The target is a peptidase A2 domain-containing protein from Paenibacillus. The antibody Fv was modelled against a site made of several strands, neighbouring loops and a helical patch, where acidic side chains sit among aromatic and aliphatic ones.

Target sequence: MKIAYDGQLLTTDISVCYQGRTLQIKDIIIDTGSSRTVFSPDVLEEIGVTYENGDPVYEAYGVGGTVPFYTKVMDQIEIDALRIENVEIDVGILPKSHKGLLGLDILKTYGFTVDMEKLELRRPSATTSPT

Starting Fv: VH: QVQLQQSGPRLVRPSQTLSLTCAISGDSVSNVLYSWSWIRQSPSRGLEWLGRTEVGTIRYNDYAVSVKSRITVNPDTSRNQFTLQLNSVTPEDTALYYCARGTAGPLNGGWLFDYWGQGTLVTVSS VL: QSALTQPASVSGSPGQSITISCTGTSSIVGKLNYVSWYQQHPDKAPKVLLYENKKRPSGVSSRFSGSKSGNTASLTISGLQAEDQADYHCSSSYQPWHSVFGGGTKLTVL

Co-folded model of the target and the binder:
């Protein structure tokens, strides 16, 4: 799929599904420097994703110190027609009000290739699944 | 070749802080492909994962529920090492402590510990 | 009590195959979980044998194989050798970031 380059960042669009509600999130950063895929709470609020008692919580460190992130299981995410079901993602406030990071947890697990010359995010020709 | 070398005291008094250091060679504590954990072993509990730090665009710390209120794991990029601090120790914290390199977990939870330190037997007693 | 159950001990003769089980709940050893296995000789740190249920790191003998069915992961050691005498630990995740280990299995080679 084609990806965008804004002069500093590579971005793509990701669709998420949670409890029967679907949202396309634009301008997700393709971030090989992140091990975890993270979405801004403000963006996910649109489909009813909120912190609930018992949700996993852990510490993340930013410029301003320690902030809590939490983990949610999305019913589905879709990237370039690849559909991933029951996928764990993190929710937390990102620097510069970014909407999200597509991390190595997805990029590496599903064998995505970032082609800088063609500005493409390519997925494998064969289906891969975690087991 | 990746190697993890542990250091720190082997005797700690109750109520004090247990502090251990793990020095890394052949890799970087800030390598986003990996995470850095402390794991302990005792006859009564076997292997017990305590916590990890993960250094990337966002730094993550994950801690086991059993020690979450007392534990800190800190990376030190300038010295290429990471530390364990476990506060308010009791004799139940007596164990063989390991540091370990782990892969960043995949989406559906899978942490692999592929390199381990030599272990440090820590006794907590008066 | 470990959240992952392993037999306390198993034994076999040289040349035989043995299997060590690792059982937990569906949230720990289910469809969505990866299991890893570690070998530990006396006075040594654990060494990874398998990851992602059945993958072998470079340098690990093909005599070590893994599978997962239902909420049980299994390690099979074929062609048992004297140096296989060790403790074996399974590991998985709880709430994606918490790691958990089984209680360990002592393998005796007769």
């Amino acid at each position: 799929m084609k990806i965008a380059y804004d002069g500093q960042l590579l971005t793509t669009d990701i669709s998420v599904c949670y409890q029967g509600r679907t949202l396309q999130i634009k301008d997700i950063i393709i971030d090989t420097g992140s091990s975890r895929t993270v979405f801004s709470p403000d963006v996910l609020e649109e489909i009813g994703v909120t912190y609930e008692n018992g949700d996993p919580v852990y510490e993340a460190y930013g410029v301003g110190g320690t902030v809590p992130f939490y983990t949610k299981v999305m019913d589905q995410i879709e990237i370039d027609a690849l559909r991933i079901e029951n996928v764990e993602i993190d929710v937390g406030i990102l620097p510069k009000s970014h909407k999200g990071l597509l991390g190595l947890d997805i990029l590496k697990t599903y064998g995505f290739t970032v082609d800088m010359e063609k500005l493409e995010l390519r997925r494998p020709s064969a289906t891969t699944s975690p087991t | 070749q990746v190697q993890l070398q542990q250091s720190g005291p082997r005797l700690v008094r109750p109520s004090q802080t247990l502090s251990l250091t793990c020095a890394i060679s052949g890799d970087s504590v800030s390598n986003v492909l990996y995470s850095w954990s402390w794991i302990r072993q005792s006859p009564s509990r076997g292997l017990e994962w305590l916590g990890r730090t993960e250094v990337g665009t966002i730094r993550y710390n994950d801690y086991a529920v059993s020690v979450k209120s007392r534990i800190t794991v800190n990376p030190d990029t300038s010295r290429n090492q990471f530390t364990l601090q476990l506060n308010s120790v009791t004799p139940e914290d007596t164990a063989l402590y390991y540091c370990a390199r782990g892969t960043a977990g995949p989406l559906n939870g899978g942490w692999l510990f592929d390199y381990w330190g030599q272990g440090t037997l820590v006794t907590v007693s008066s | 009590q470990s959240a992952l159950t392993q037999p306390a001990s198993v034994s076999g003769s040289p040349g035989q195959s043995i299997t060590i089980s690792c059982t937990g709940t569906s949230s720990i050893v289910g469809k969505l979980n990866y299991v890893s296995w570690y070998q530990q000789h006396p006075d040594k740190a654990p060494k990874v044998l398998l990851y992602e249920n059945k993958k072998r790191p470079s340098g690990v003998s093909s005599r070590f194989s893994g599978s997962k069915s239902g909420n049980t992961a299994s390690l099979t050691i074929s062609g048992l050798q004297a140096e296989d005498q060790a403790d074996y630990h399974c590991s998985s995740s709880y709430q994606p970031w918490h790691s958990v280990f089984g209680g360990g299995t002592k393998l005796t080679v007769l």

All structures and outcomes here were computed, and none was confirmed by experiment. Numbering runs sequentially along each chain, with antibody residues marked heavy or light. The template is the best design at each point.

## Mutant 1: heavy Y60->F

Heavy Y60 in CDR-H2 lay against target R36, A60 and F69. Removing its hydroxyl left predicted binding about the same, and the template stayed. Phenylalanine kept those neighbours, suggesting that the ring did most of the work in this background.

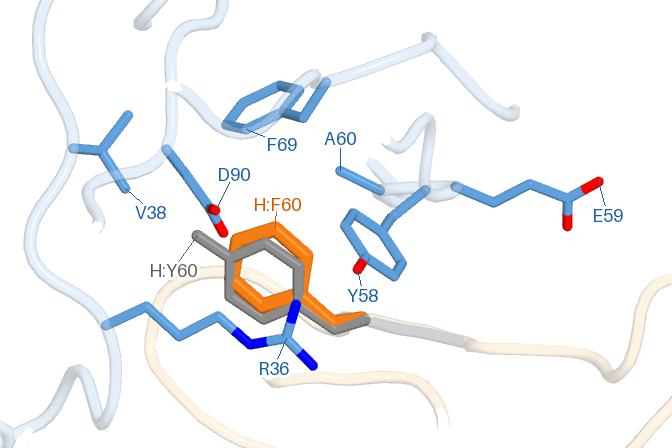
Heavy Y60->F near target R36, A60 and F69, with the old side chain gray, the new one orange and target residues blue. Only one of the repeated predictions is pictured each time, with dashes for its possible hydrogen bonds; the text counts only contacts that most of the models share.

## Mutant 2: heavy T57->S/N61->Y/N108->R

In CDR-H2, heavy T57 hydrogen-bonded to target D31 and the G33 backbone, while heavy N61 paired backbones with target E59 and hydrogen-bonded to target Y61. Heavy N108 in CDR-H3 only grazed target N86, E88 and P130. The predicted gain was large, and this became the template.

Heavy R108 formed salt bridges with target D90 and D105, bonded to the T37 backbone and lay against E88 and I89. Heavy S57 kept threonine's hydrogen bonds, and heavy Y61 kept the backbone pairing while resting on target E59. A long cation reaching an acidic patch probably helped, though this mutant alone could not apportion the credit.

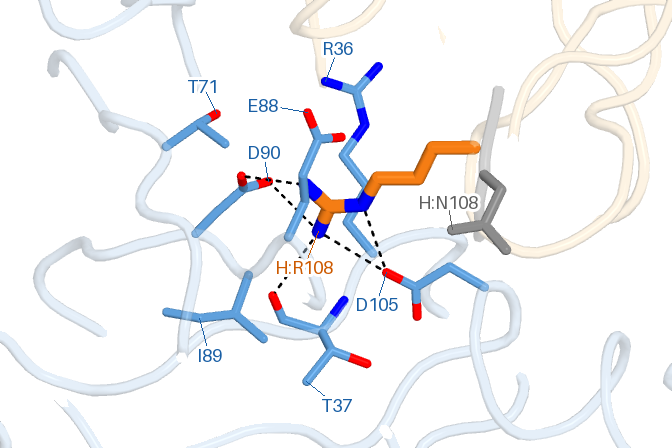
Heavy N108->R near target T37, D90 and D105, with the old binder laid onto the new pose.

## Mutant 3: heavy G56->A/light P96->L

Heavy G56 brushed target G33, and light P96 in CDR-L3 sat against target P56 and T71. The pair ranked far worse and yielded no reliable pose. Glycine and proline both shape loops, so either replacement may have disturbed the backbone.

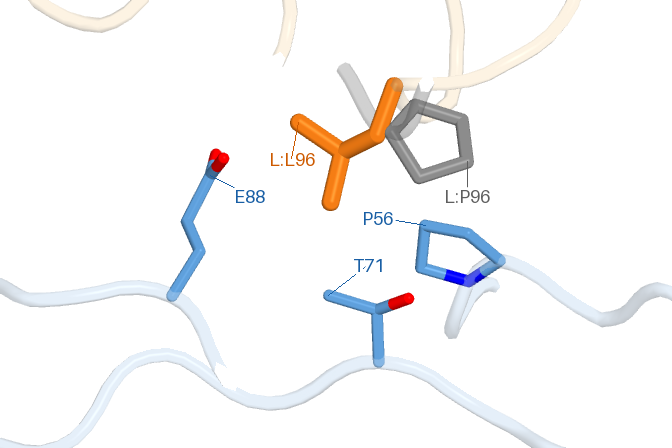
Light P96->L beside target P56, T71 and E88.

## Mutant 4: heavy E54->S/R59->W/R108->N

Heavy E54 hydrogen-bonded to target S35 and formed a salt bridge with R36. Heavy R59 lay along target Y61, pairing with its backbone, and heavy R108 bridged target D90 and D105. Predicted affinity decreased sharply, and the complex could not be placed with confidence. Lost charge pairing was a plausible cause, although the bulky tryptophan may also have mattered.

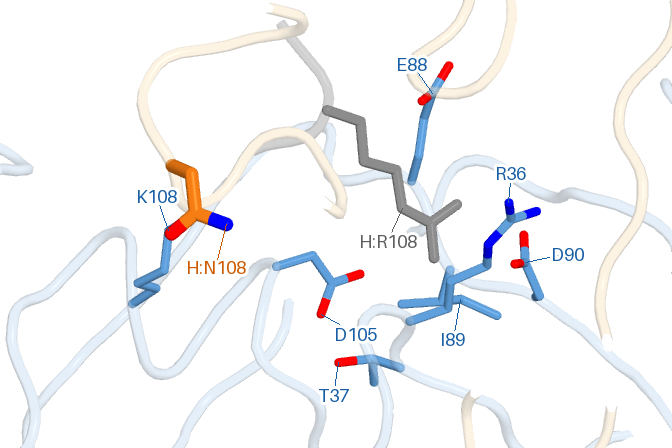
Heavy R108->N near target D90 and D105, with the mutant laid onto the earlier pose.

## Mutant 5: heavy Y60->I

In this template, heavy Y60 hydrogen-bonded to target S34 and nestled among R36, Y58, A60 and F69. With isoleucine, predicted binding was much weaker. No trustworthy pose emerged, but a branched aliphatic group probably could not replace a flat ring among arginine and aromatic neighbours.

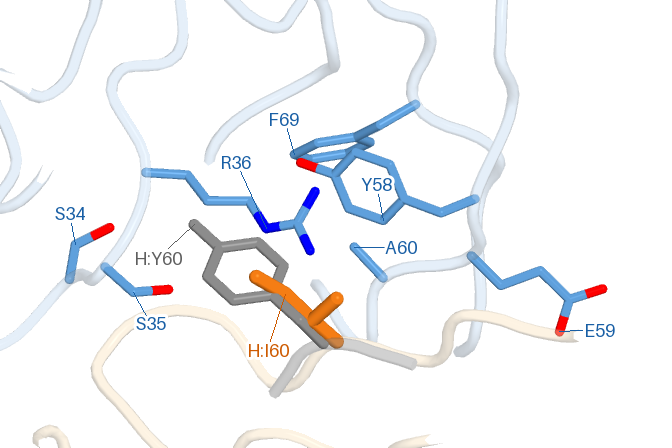
Heavy Y60->I among target S34, R36, Y58 and F69.

## Mutant 6: heavy Y60->H

Histidine put a smaller ring in place of the same tyrosine, between target S34, R36, Y58, A60 and F69. The result was a large predicted loss. It still touched target R36, Y58 and F69 but lost A60 and the S34 bond. Since phenylalanine had been tolerated, histidine was likely too small or too polar.

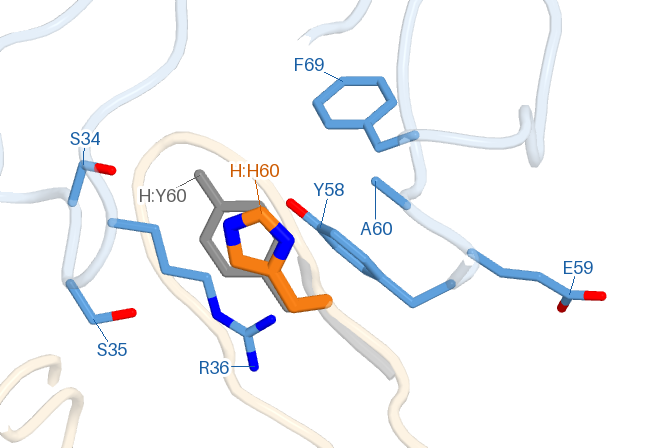
Heavy Y60->H with target R36, Y58, A60 and F69.

## Mutant 7: heavy A104->I

Heavy A104 in CDR-H3 made only glancing contact with target K108. The modelled interaction got stronger, and isoleucine joined the template. It had no consistent target partner in this model, so the contacts did not explain the gain. Its branched side chain may have steadied the loop.

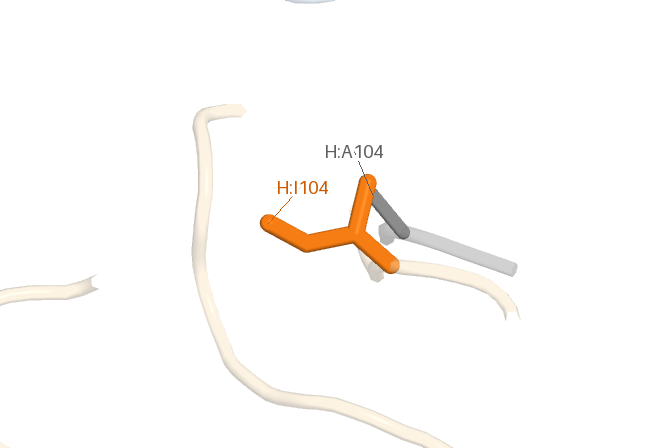
Heavy A104->I, with no target residue close enough to draw.

## Mutant 8: heavy Y60->R/light W97->Y

Heavy Y60 and light W97 both leaned on target R36 and Y58, and the tryptophan also hydrogen-bonded to target T71. This mutant ranked far below the template, with no dependable pose. Arginine might have been repelled by target R36, but its effect could not be separated from shrinking the light-chain ring.

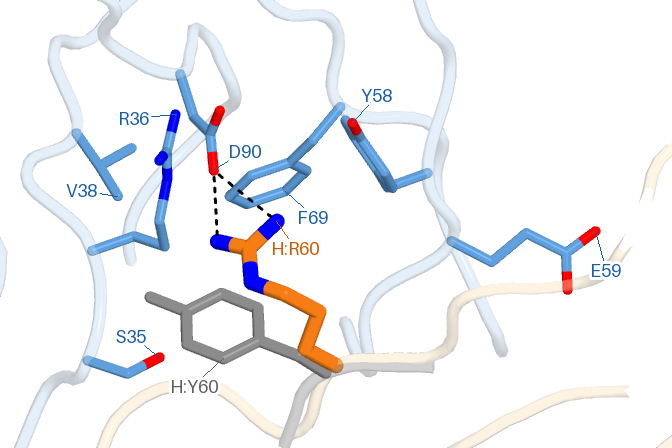
Heavy Y60->R near target R36, Y58, F69 and D90.

## Mutant 9: light Q95->F/W97->Q

Light Q95 touched target P56, while light W97 contacted target R36, Y58 and T71. The modelled interaction became much weaker. Light F95 reached target P56 and E88, and light Q97 kept Y58 and bonded to E88 but gave up R36 and T71. Heavy Y60 also lost target S34 and Y58, hinting that the tryptophan had helped position it.

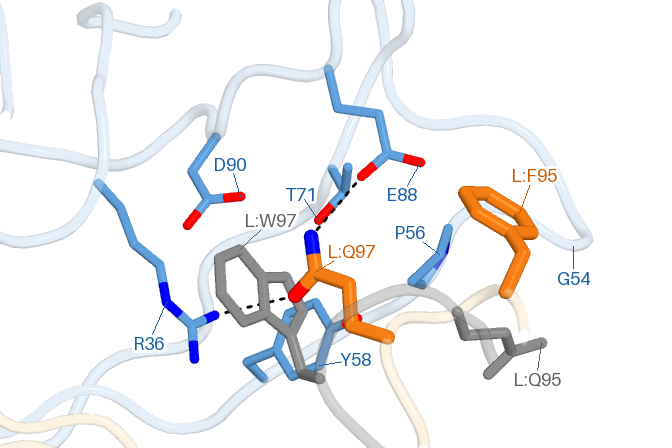
Light Q95->F/W97->Q near target R36, P56, Y58 and E88.

## Mutant 10: heavy S57->T/Y60->D

Heavy S57 bonded to target D31 and G33, and heavy Y60 occupied its niche by target R36 and F69. Predicted affinity fell steeply, leaving the pose uncertain. Threonine had made the same hydrogen bonds in the starting design, so suspicion fell mainly on trading a broad ring for a short carboxylate.

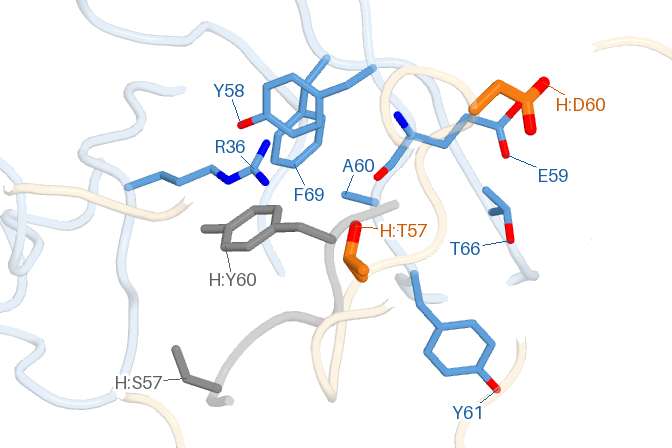
Heavy S57->T/Y60->D with target R36, Y58 and F69, the mutant laid onto the earlier pose.

## Mutant 11: heavy S57->A/R59->S/Y60->F

The hydroxyls of heavy S57 and Y60 bonded to target D31 and S34 respectively, and heavy R59 rested on target Y61. Trimming all three made predicted binding far weaker.

Backbone pairing with target G33 and Y61 survived, as did the ring's packing, but the hydroxyl bonds and the packing against target Y61 disappeared. Heavy Y60->F had been neutral on the earlier template, which pointed toward the other substitutions or a cumulative cost.

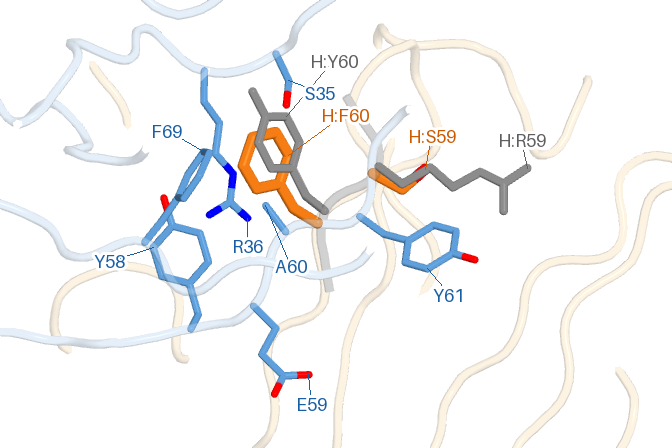
Heavy R59->S/Y60->F beside target R36, Y61 and F69.

## Mutant 12: heavy I58->M/Y61->F

Heavy I58 touched target L101, and heavy Y61 lay against target E59 while pairing with its backbone. Predicted affinity increased, and both substitutions entered the template.

Heavy M58 exchanged target L101 for F69, L94 and P95. Heavy F61 retained the E59 contacts and added target T66. Flexible methionine may have fitted the hydrophobic patch more closely, though either substitution could have supplied the gain.

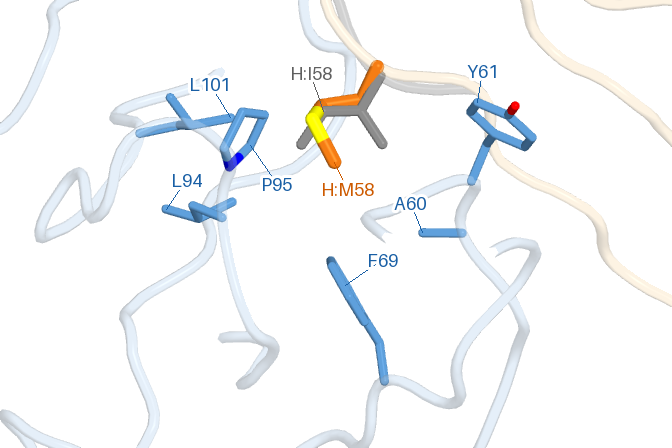
Heavy I58->M among target F69, L94, P95 and L101.

## Mutant 13: heavy R108->N

Heavy R108 paired with target D90 and D105 and also contacted T37, E88 and I89. Restoring asparagine alone ranked worse. The shorter, neutral side chain held no lasting contact, supporting the idea that arginine's reach and charge suited this acidic patch.

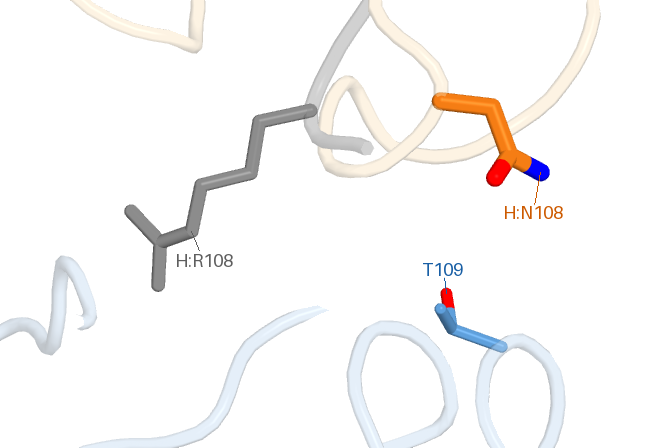
Heavy R108->N with target T109, the old binder laid onto the new pose.

## Mutant 14: heavy F61->N

Heavy F61 covered target E59 and T66 and paired backbones with E59. Returning to asparagine brought a predicted loss. It touched target Y61 instead, and the backbone bond was gone. Asparagine had allowed that bond in the starting design, so the ring probably added packing and support without being essential to the pairing.

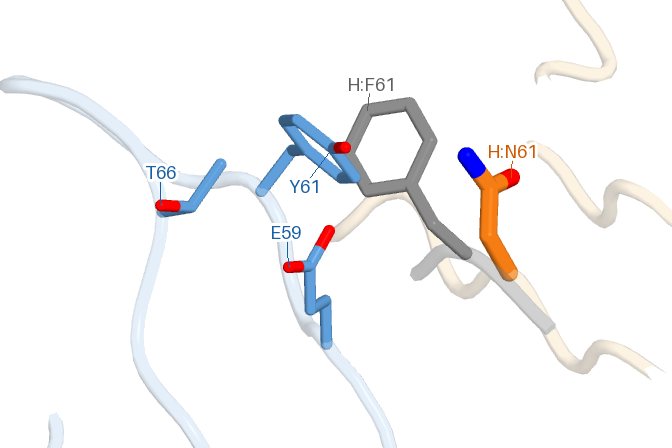
Heavy F61->N beside target E59, Y61 and T66.

## Mutant 15: heavy R59->W/I104->A/L107->P

Heavy R59 lay along target Y61. Heavy I104 by now touched target S35 and made a backbone hydrogen bond to K108, while heavy L107 met target T109 through packing and a backbone bond. Predicted binding was much weaker, and no convincing pose was found.

Alanine undid an earlier gain, and proline, which lacks a backbone NH, could have distorted CDR-H3. Heavy R59->W was never tested alone, so its share remained unknown.

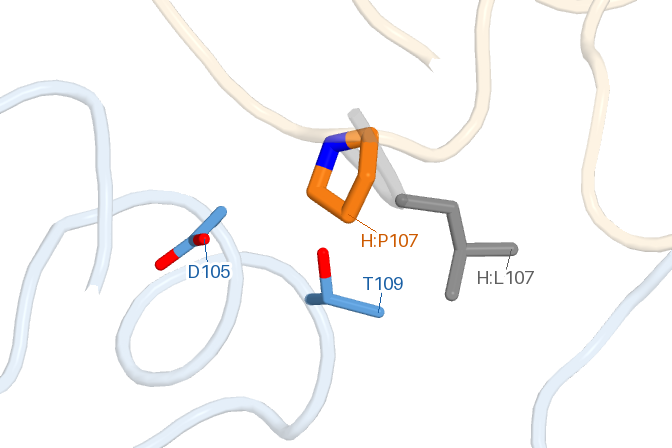
Heavy L107->P near target D105 and T109.

## Mutant 16: light P96->Q

Light P96 sat against target P56, T71 and E88. The ranking was essentially unchanged, so proline stayed. Glutamine kept those contacts and added a hydrogen bond to target E88, whose benefit may have been offset by shedding water or by a looser loop.

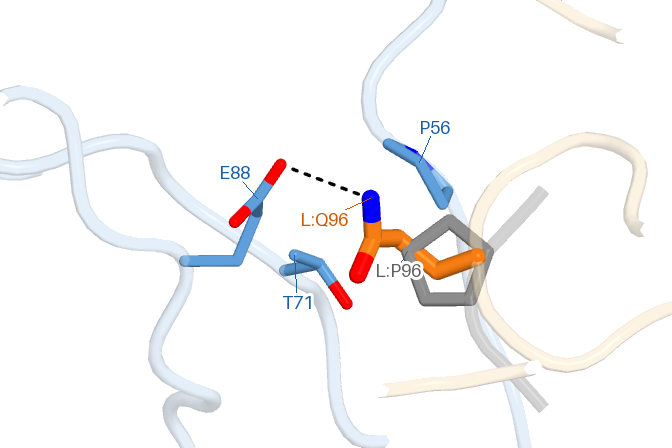
Light P96->Q beside target P56, T71 and E88.

## The final design and the target's preferences

The best design overall was mutant 12, which carried heavy T57->S/I58->M/N61->F/A104->I/N108->R relative to the start and ranked far above it.

Final Fv: VH: QVQLQQSGPRLVRPSQTLSLTCAISGDSVSNVLYSWSWIRQSPSRGLEWLGRTEVGSMRYFDYAVSVKSRITVNPDTSRNQFTLQLNSVTPEDTALYYCARGTIGPLRGGWLFDYWGQGTLVTVSS VL: QSALTQPASVSGSPGQSITISCTGTSSIVGKLNYVSWYQQHPDKAPKVLLYENKKRPSGVSSRFSGSKSGNTASLTISGLQAEDQADYHCSSSYQPWHSVFGGGTKLTVL

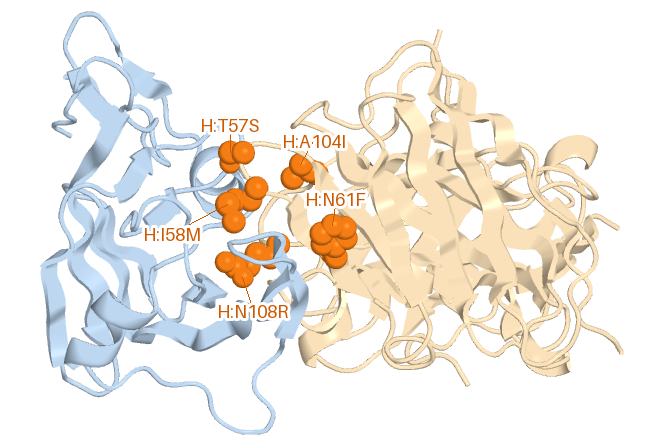
The final complex, with the target pale blue, the binder pale orange and side chains that differ from the start as orange spheres.

The predictions favored a CDR-H2 paired with the target backbone at G33, E59 and Y61, with a large flat ring at heavy 60 (tyrosine, or phenylalanine in the starting background). Single substitutions also supported phenylalanine at heavy 61, isoleucine at heavy 104 and arginine at heavy 108, facing target D90 and D105. Evidence from combined substitutions pointed less firmly to an acid at heavy 54, a small hydroxyl at heavy 57, methionine at heavy 58, arginine at heavy 59 and tryptophan at light 97. Light 96 accepted proline or glutamine.

The predictions disfavored isoleucine or histidine at heavy 60 and asparagine at heavy 61 or 108. Charged residues at heavy 60, and potentially loop-altering changes such as heavy G56->A or L107->P, appeared only in combinations with large predicted losses and warranted caution.